# Shaping a minibinder against vanillate O-demethylase oxidoreductase

The surface this binder covers is mostly loops: a cysteine-rich stretch with exposed backbone, a neighbouring hydrophobic patch, and two glutamates. It belongs to vanillate O-demethylase oxidoreductase from Enterobacterales, and the sequence shown may be just one domain. All structures and binding effects here are model predictions, so experiments might show something different.

Target: MEEYRWSPSQFVFERFTPAAENNTAAKNAFYIELASSGQRLQVAADQTIAQVLQHAGVEVVLSCEQGMCGSCITGVLDGLPEHRDSVLTAEEKAGNDQITLCCSRAKSPLLVLDL

Starting binder, 94 residues long: SAYYLFLVTIARQMYDTFIKQLLKLRDKARSGKISRRQLRRKADKAFDKDVILFDRFYRRNAPGLSRSEARALAALIERYIREMAAFKRYILNN

Backbone model:
Amino acid sequence: MEEYRWSPSQFVFERFTPAAENNTAAKNAFYIELASSGQRLQVAADQTIAQVLQHAGVEVVLSCEQGMCGSCITGVLDGLPEHRDSVLTAEEKAGNDQITLCCSRAKSPLLVLDL
Amino acid sequence: SAYYLFLVTIARQMYDTFIKQLLKLRDKARSGKISRRQLRRKADKAFDKDVILFDRFYRRNAPGLSRSEARALAALIERYIREMAAFKRYILNN
Repeated sequence: MEEYRWSPSQFVFERFTPAAENNTAAKNAFYIELASSGQRLQVAADQTIAQVLQHAGVEVVLSCEQGMCGSCITGVLDGLPEHRDSVLTAEEKAGNDQITLCCSRAKSPLLVLDL
Repeated sequence: SAYYLFLVTIARQMYDTFIKQLLKLRDKARSGKISRRQLRRKADKAFDKDVILFDRFYRRNAPGLSRSEARALAALIERYIREMAAFKRYILNN
């Protein structure tokens, strides 16, 4: 890679700021369904999918919780993710068969997760 | 650079998560919640997943680094994978 550009601090710092997008961008609640059990859980505007799953006692592997490591990538069997990660490629995002539980949300009212 | 140091932090978190996962699996095997065969299968699966994640992490982020930083990150990841493999063997034999 070319030399790191010193001046574009605004671009770099957006990933280090508090998770403001989790506080503001999540305007609508949606539901997730666990394919293994059929259990449905609501993900409120102020919650992540990972938080809801953990509160329900579902084991979730989390590392960075910033959408960069991929530890929480999970299959999507139905529904449309709203991708907010920096780990899936554009092609993978377009396929809509995977989601990062720690930061992504839904465009559809329901996501069916391969859990 | 600050970006490089940020990536090193993420890689360390991925490494630490793997260690914690394997310790939990060993505890489950010691308490009888899973068999020794299940311990091996689950530990192998966790390791294989993390190798894939580290490869993806490197490929995704290395283009944003200088050559020396990319080489340093690759070396760190290679070391982590070796240490993770050794730790997995330790867990499976103890």

The binder has three helices. Helix 1 follows the target loop from Glu59 to Cys69, while helix 2 reaches target Gly70, Ser71, Ser86, Val87 and Glu92. Each trial mutates the working design, meaning the best so far, and is judged against it.

## Trial 1: R56L

Binder Arg56, in helix 2, rests against target Val87 and forms a salt bridge with Glu92. With leucine there, the modelled interface deteriorates, and the mutation is dropped. No reliable pose emerges, but leucine cannot pair with a carboxylate, so losing the bridge is a likely cause.

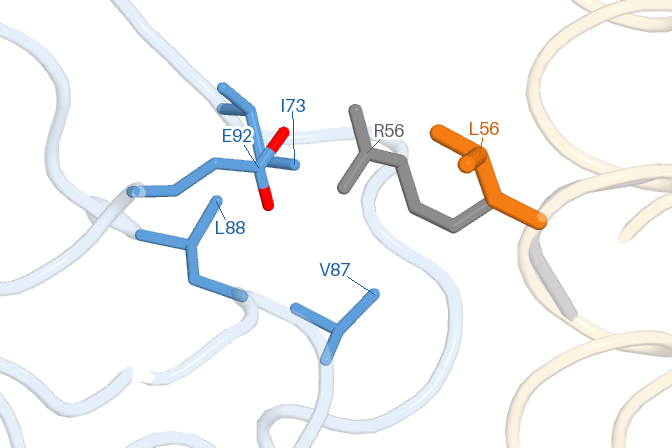
R56L overlaid on the earlier pose, with the old side chain gray, the new one orange, and target Ile73, Val87, Leu88 and Glu92 blue. Only one of the repeated predictions is pictured each time, with dashes for its possible hydrogen bonds; a bond that most other predictions lack is treated as absent in the text.

## Trial 2: K28V+L53N+L65I+S66T

Binder Lys28 pairs with target Glu59, and binder Leu53 lies against target Gly70 and Ser71. The binder's loop residues Leu65 and Ser66 make no steady contact. The set is inferior by the score and is discarded. Its placement is uncertain, but removing a charge pair or making a packing residue polar could each be costly.

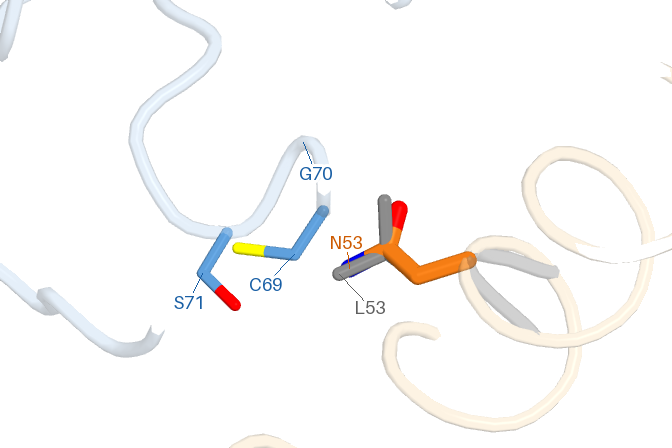
L53N on the earlier pose, beside target Cys69, Gly70 and Ser71.

## Trial 3: M14W

Binder Met14, in helix 1, touches target Cys69. Tryptophan leaves the score essentially unchanged, so methionine stays. The position may tolerate a bulkier hydrophobic group, though the ring's contacts cannot be assigned with confidence.

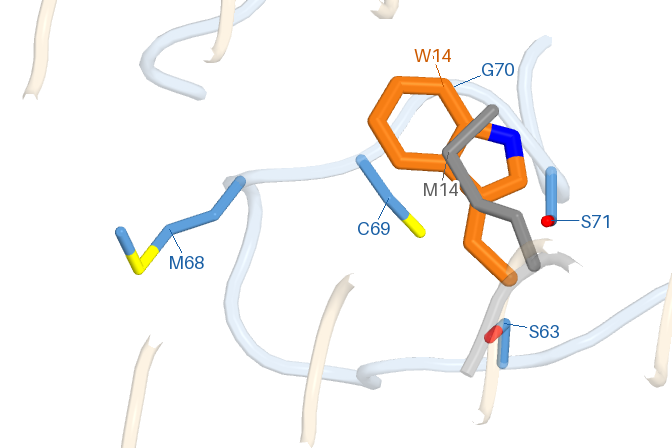
M14W among target Ser63, Met68, Cys69, Gly70 and Ser71.

## Trial 4: I10G+Q21A+L65F

On binder helix 1, Ile10 covers target Cys64 and Gln21 meets target Val61, while binder Leu65 has no steady partner. The combination is predicted to destabilize the complex and is set aside. The pose is unresolved. Shortening two contact side chains plausibly removes packing, and glycine can also loosen a helix.

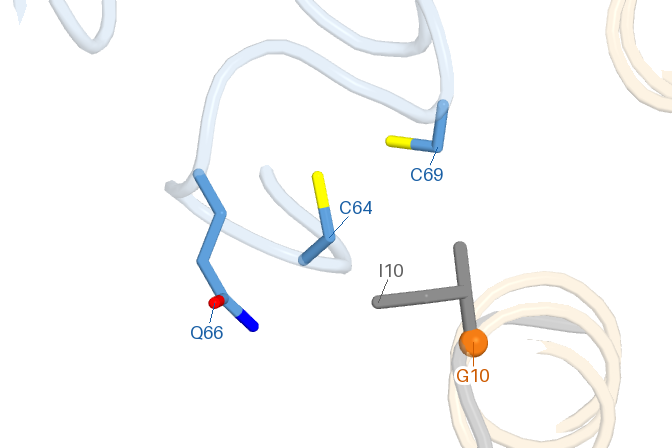
I10G on the earlier pose, near target Cys64, Gln66 and Cys69.

## Trial 5: N61H+A74K

Binder Asn61, in helix 2, only grazes target Met68, and Ala74, in binder helix 3, makes no lasting contact. The modelled interface improves, and both mutations enter the working design.

His61 hydrogen-bonds to the backbone of target Met68 and fits against Met68 and Ser86. The pose shifts: binder Ile10 now also reaches Met68, while binder Lys49 loses its hydrogen bond to the backbone of target Ser71. Histidine's ring offers both a flat packing face and hydrogen-bonding nitrogens, which may suit this loop, though its effect is not separated from that of A74K.

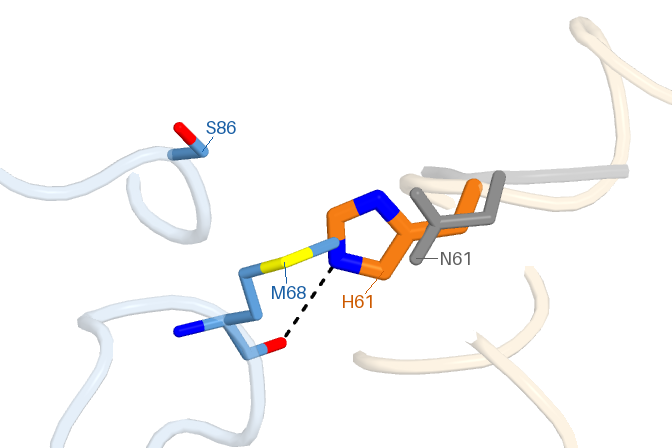
N61H with target Met68 and Ser86.

## Trial 6: F6W+Q13G+R56H

Binder Phe6 lies on target Gln66 and Met68, and binder Gln13 on target Ser63. Binder Arg56 now touches target Ile73 as well as Val87 and Glu92. By the score, the variant is inferior, and it is not kept. No dependable structure is available, but histidine, shorter than arginine and mostly neutral, is probably a poor partner for Glu92. The other mutations may contribute.

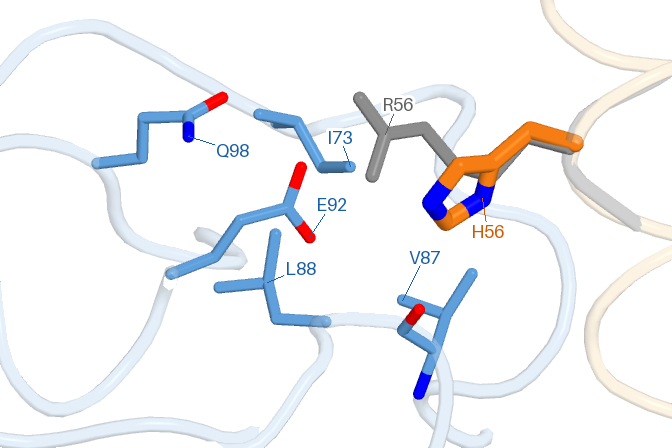
R56H on the earlier pose, with target Ile73, Val87, Leu88, Glu92 and Gln98.

## Trial 7: L53I+R56D

These binder residues sit a helical turn apart, Leu53 over target Gly70 and Ser71, and Arg56 at target Ile73, Val87 and Glu92. The modelled interface deteriorates sharply, and the pair is rejected. The geometry is uncertain, but aspartate could repel Glu92, and isoleucine's branch near the backbone may fit poorly.

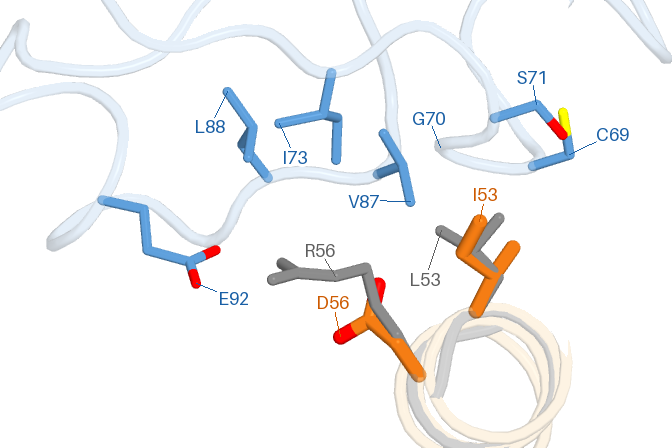
L53I+R56D on the earlier pose, with target residues including Gly70, Ser71, Val87 and Glu92.

## Trial 8: R56S

Serine replaces binder Arg56, which spans target Ile73, Val87 and Glu92. The mutation is predicted to destabilize the complex, so arginine remains. The new contacts are unknown. Since both a hydrophobic and a small polar replacement lose ground on their own, reach combined with positive charge seems to matter here.

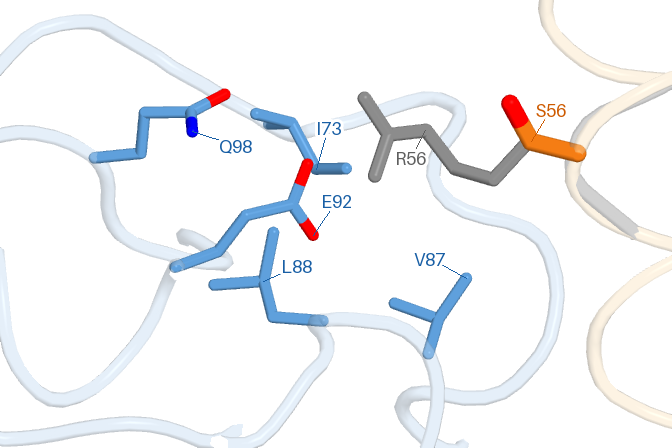
R56S on the earlier pose, near target Ile73, Val87, Leu88, Glu92 and Gln98.

## Trial 9: F6R+I10Y+L53Y

Binder Phe6 and Ile10 share target Met68 and also touch Gln66 and Cys64, respectively. Binder Leu53 covers target Gly70 and Ser71. The variant is far inferior by the score and is dropped. It has no trustworthy pose; the tyrosines may be too large for sites so close to the target loop.

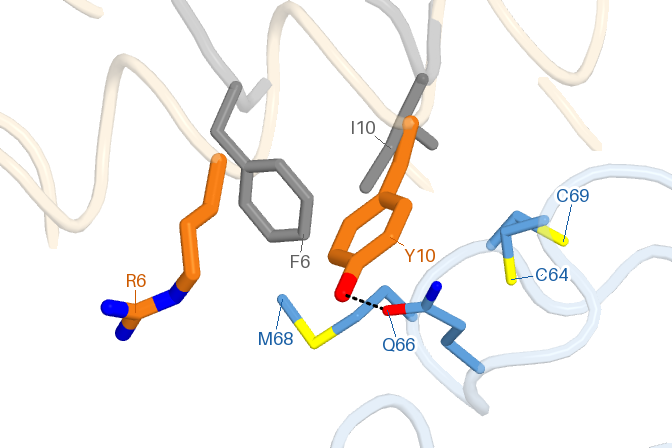
I10Y+F6R beside target Cys64, Gln66, Met68 and Cys69.

## Trial 10: F6E+I10A+Q13S+R60H

Binder Phe6, Ile10 and Gln13 together cover target Ser63, Cys64, Gln66 and Met68. Binder Arg60 hydrogen-bonds to the backbone of target Ser86 and leans on Val87. A large destabilization of the complex is predicted, and the working design stands. Placement is unclear, but weakening contacts on both helices at once could explain the loss.

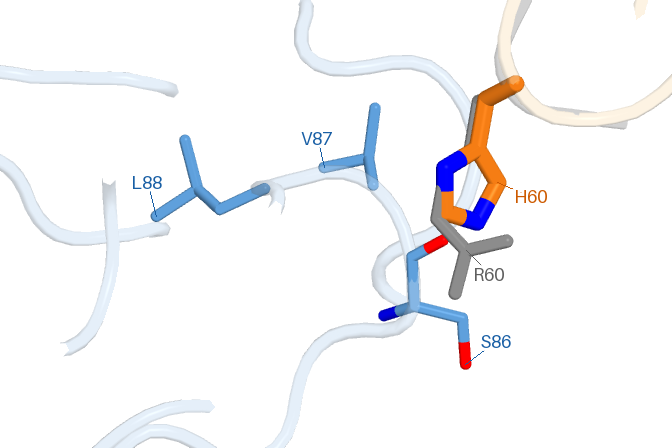
R60H on the earlier pose, next to target Ser86, Val87 and Leu88.

## Trial 11: F6M+L53P+R60G

Binder Phe6 meets target Gln66 and Met68. On binder helix 2, Leu53 meets target Gly70 and Ser71, and Arg60 meets target Ser86 and Val87. The modelled interface deteriorates greatly, and nothing carries forward. No reliable pose shows why, but proline lacks the amide hydrogen that a helix needs and glycine adds flexibility, so helix 2 itself may suffer.

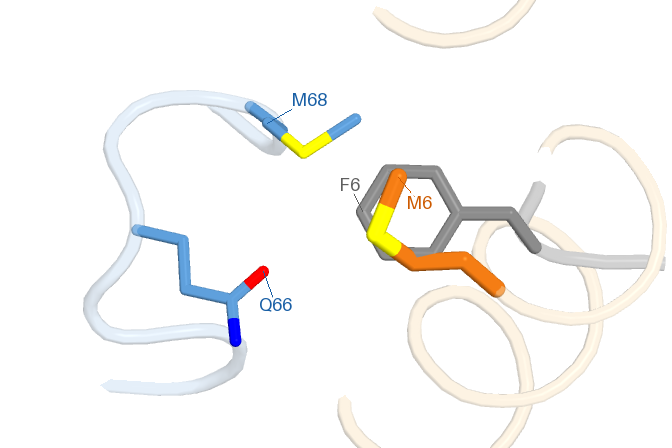
F6M beside target Gln66 and Met68.

## Trial 12: L7V+I10W+K49M+L53H

Binder Leu7 and Lys49 just brush target Met68 and Ser71, respectively. Binder Ile10 sits on target Cys64 and Met68, and binder Leu53 on target Gly70 and Ser71. The score rates the set as far inferior, and it is discarded. Its contacts are unresolved, but as in trial 9, rings at positions 10 and 53 may crowd the loop.

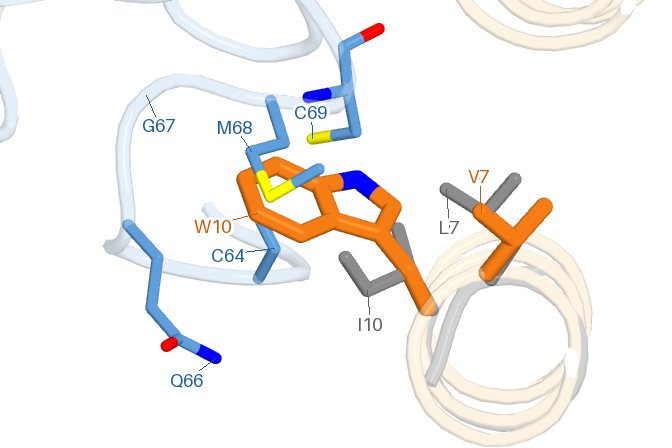
I10W+L7V on the earlier pose, with target Cys64, Gln66, Gly67, Met68 and Cys69.

## Trial 13: F6K

Lysine replaces binder Phe6, whose ring rests on target Gln66 and Met68. This is predicted to stabilize the complex, and it joins the working design.

Lys6 hydrogen-bonds to Gln66 while still touching Met68. Its methylene chain probably preserves packing, while its amine adds a polar interaction that phenylalanine cannot make. Earlier replacements here, including the similarly charged arginine, all came with other mutations, so those losses never showed that the ring was needed.

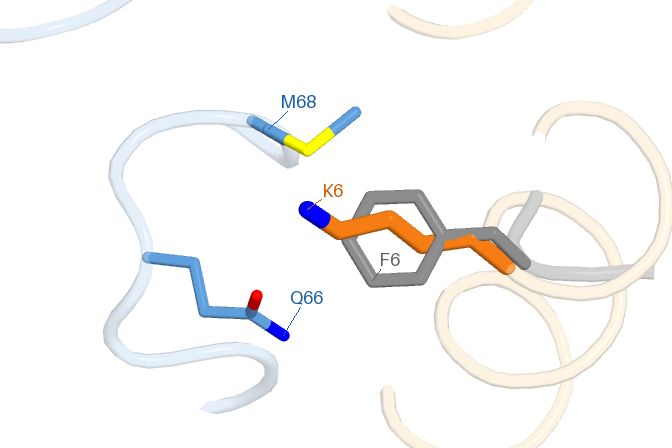
F6K with target Gln66 and Met68.

## Trial 14: A62G+R89E+N93S+N94Q

Binder Ala62 lies in helix 2, and Arg89, Asn93 and Asn94 lie at the binder's C-terminal end. None touches the target steadily. The variant is superior by the score and is kept. The new residues make no steady contact either, although packing between binder His61 and target Ser86, seen in trial 5, registers again. Gly62 might help its neighbour settle, but no single mutation can be credited.

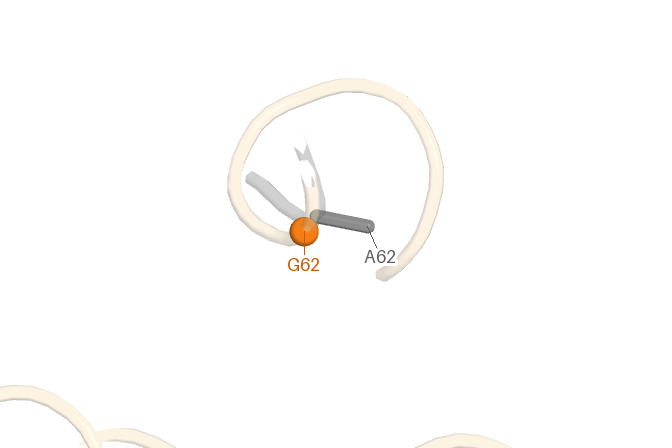
A62G, with no target residue near enough to draw.

## Trial 15: Y4F+I52F+E69D+A85G

Binder Tyr4 in helix 1, Ile52 in helix 2, and Glu69 and Ala85 in helix 3 all lack stable target contacts. The modelled interface improves, and all four mutations carry forward. The replacements gain no steady partners, so contacts do not explain the result.

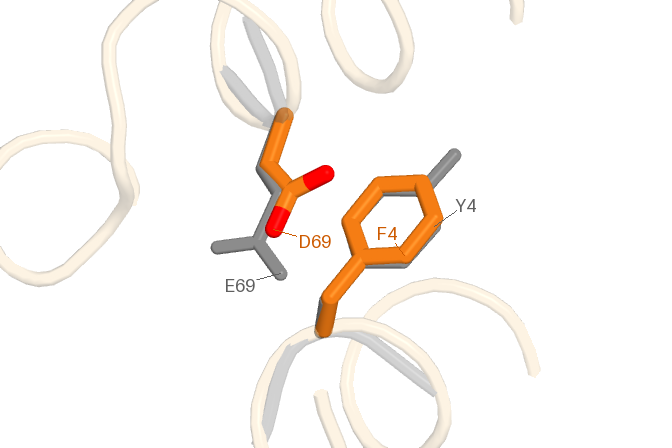
Y4F+E69D, with the old binder laid onto the new pose and no target residue close enough to show.

## Trial 16: A2E+A29K+A46V

Binder Ala2 and Ala29 in helix 1 and Ala46 in helix 2 have no consistent target partners. Together the mutations are predicted to stabilize the complex, and they are retained. Again no direct contact appears, and an effect on the binder's own fold or charge is only conjecture.

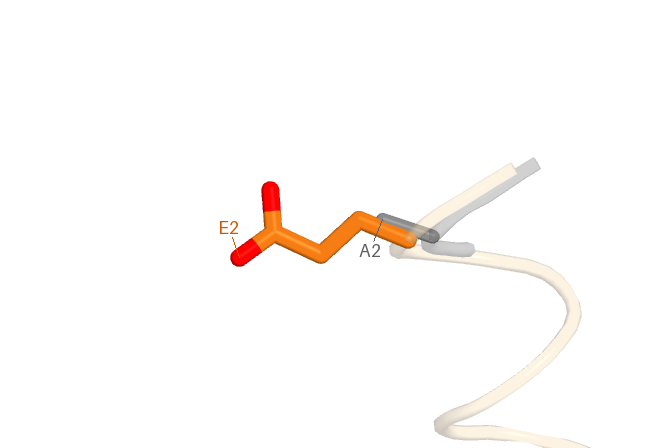
A2E, with no target residue within drawing range.

## The resulting design

The design from trial 16 is the best overall, far superior to the start by the score and with a confidently predicted interface. It combines N61H+A74K, F6K, A62G+R89E+N93S+N94Q, Y4F+I52F+E69D+A85G and A2E+A29K+A46V.

Final binder: SEYFLKLVTIARQMYDTFIKQLLKLRDKKRSGKISRRQLRRKADKVFDKDVFLFDRFYRRHGPGLSRSDARALKALIERYIREMGAFKEYILSQ

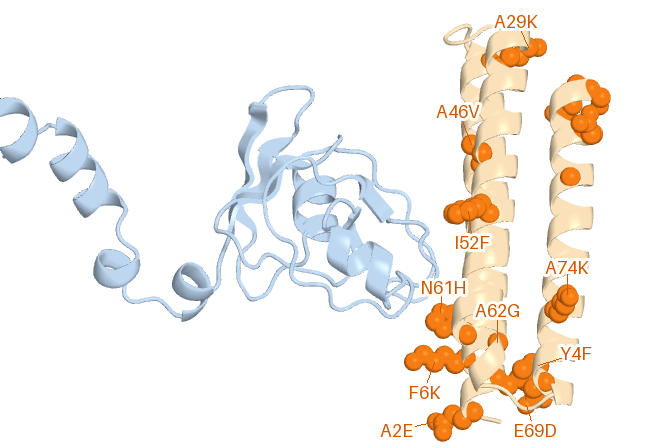
The final complex, with the target pale blue, the binder pale orange, and side chains that differ from the start as orange spheres.

## What this target wants

On binder helix 1, the predictions favor hydrophobic cover for the target's sulfur-containing residues: Ile10 on target Cys64 and Met68, and Met14 on target Cys69. Polar residues continue the face. Binder Gln13 and Gln21 rest on target Ser63 and Val61, respectively, and binder Thr17 hydrogen-bonds to target Ser63 and the Leu62 backbone. Target Glu59 ends up paired with binder Lys24 instead of Lys28. Lysine is favored over phenylalanine at binder position 6, although its contacts are not among those of the final interface.

On helix 2, the predictions favor leucine at 53 against target Gly70 and Ser71, and a long, positive arginine at 56 reaching over target Val87 to Glu92. Binder Arg60 and His61 each combine packing with a hydrogen bond to the target backbone, at Val87 and Met68 in the final model.

The clearest thing to avoid is replacing Arg56. Shrinking or enlarging Ile10, or replacing Leu53 or Arg60, also looks unfavorable, though that evidence comes only from combined mutations. Positions outside the interface are worth varying too, since predicted binding can improve without any new contact.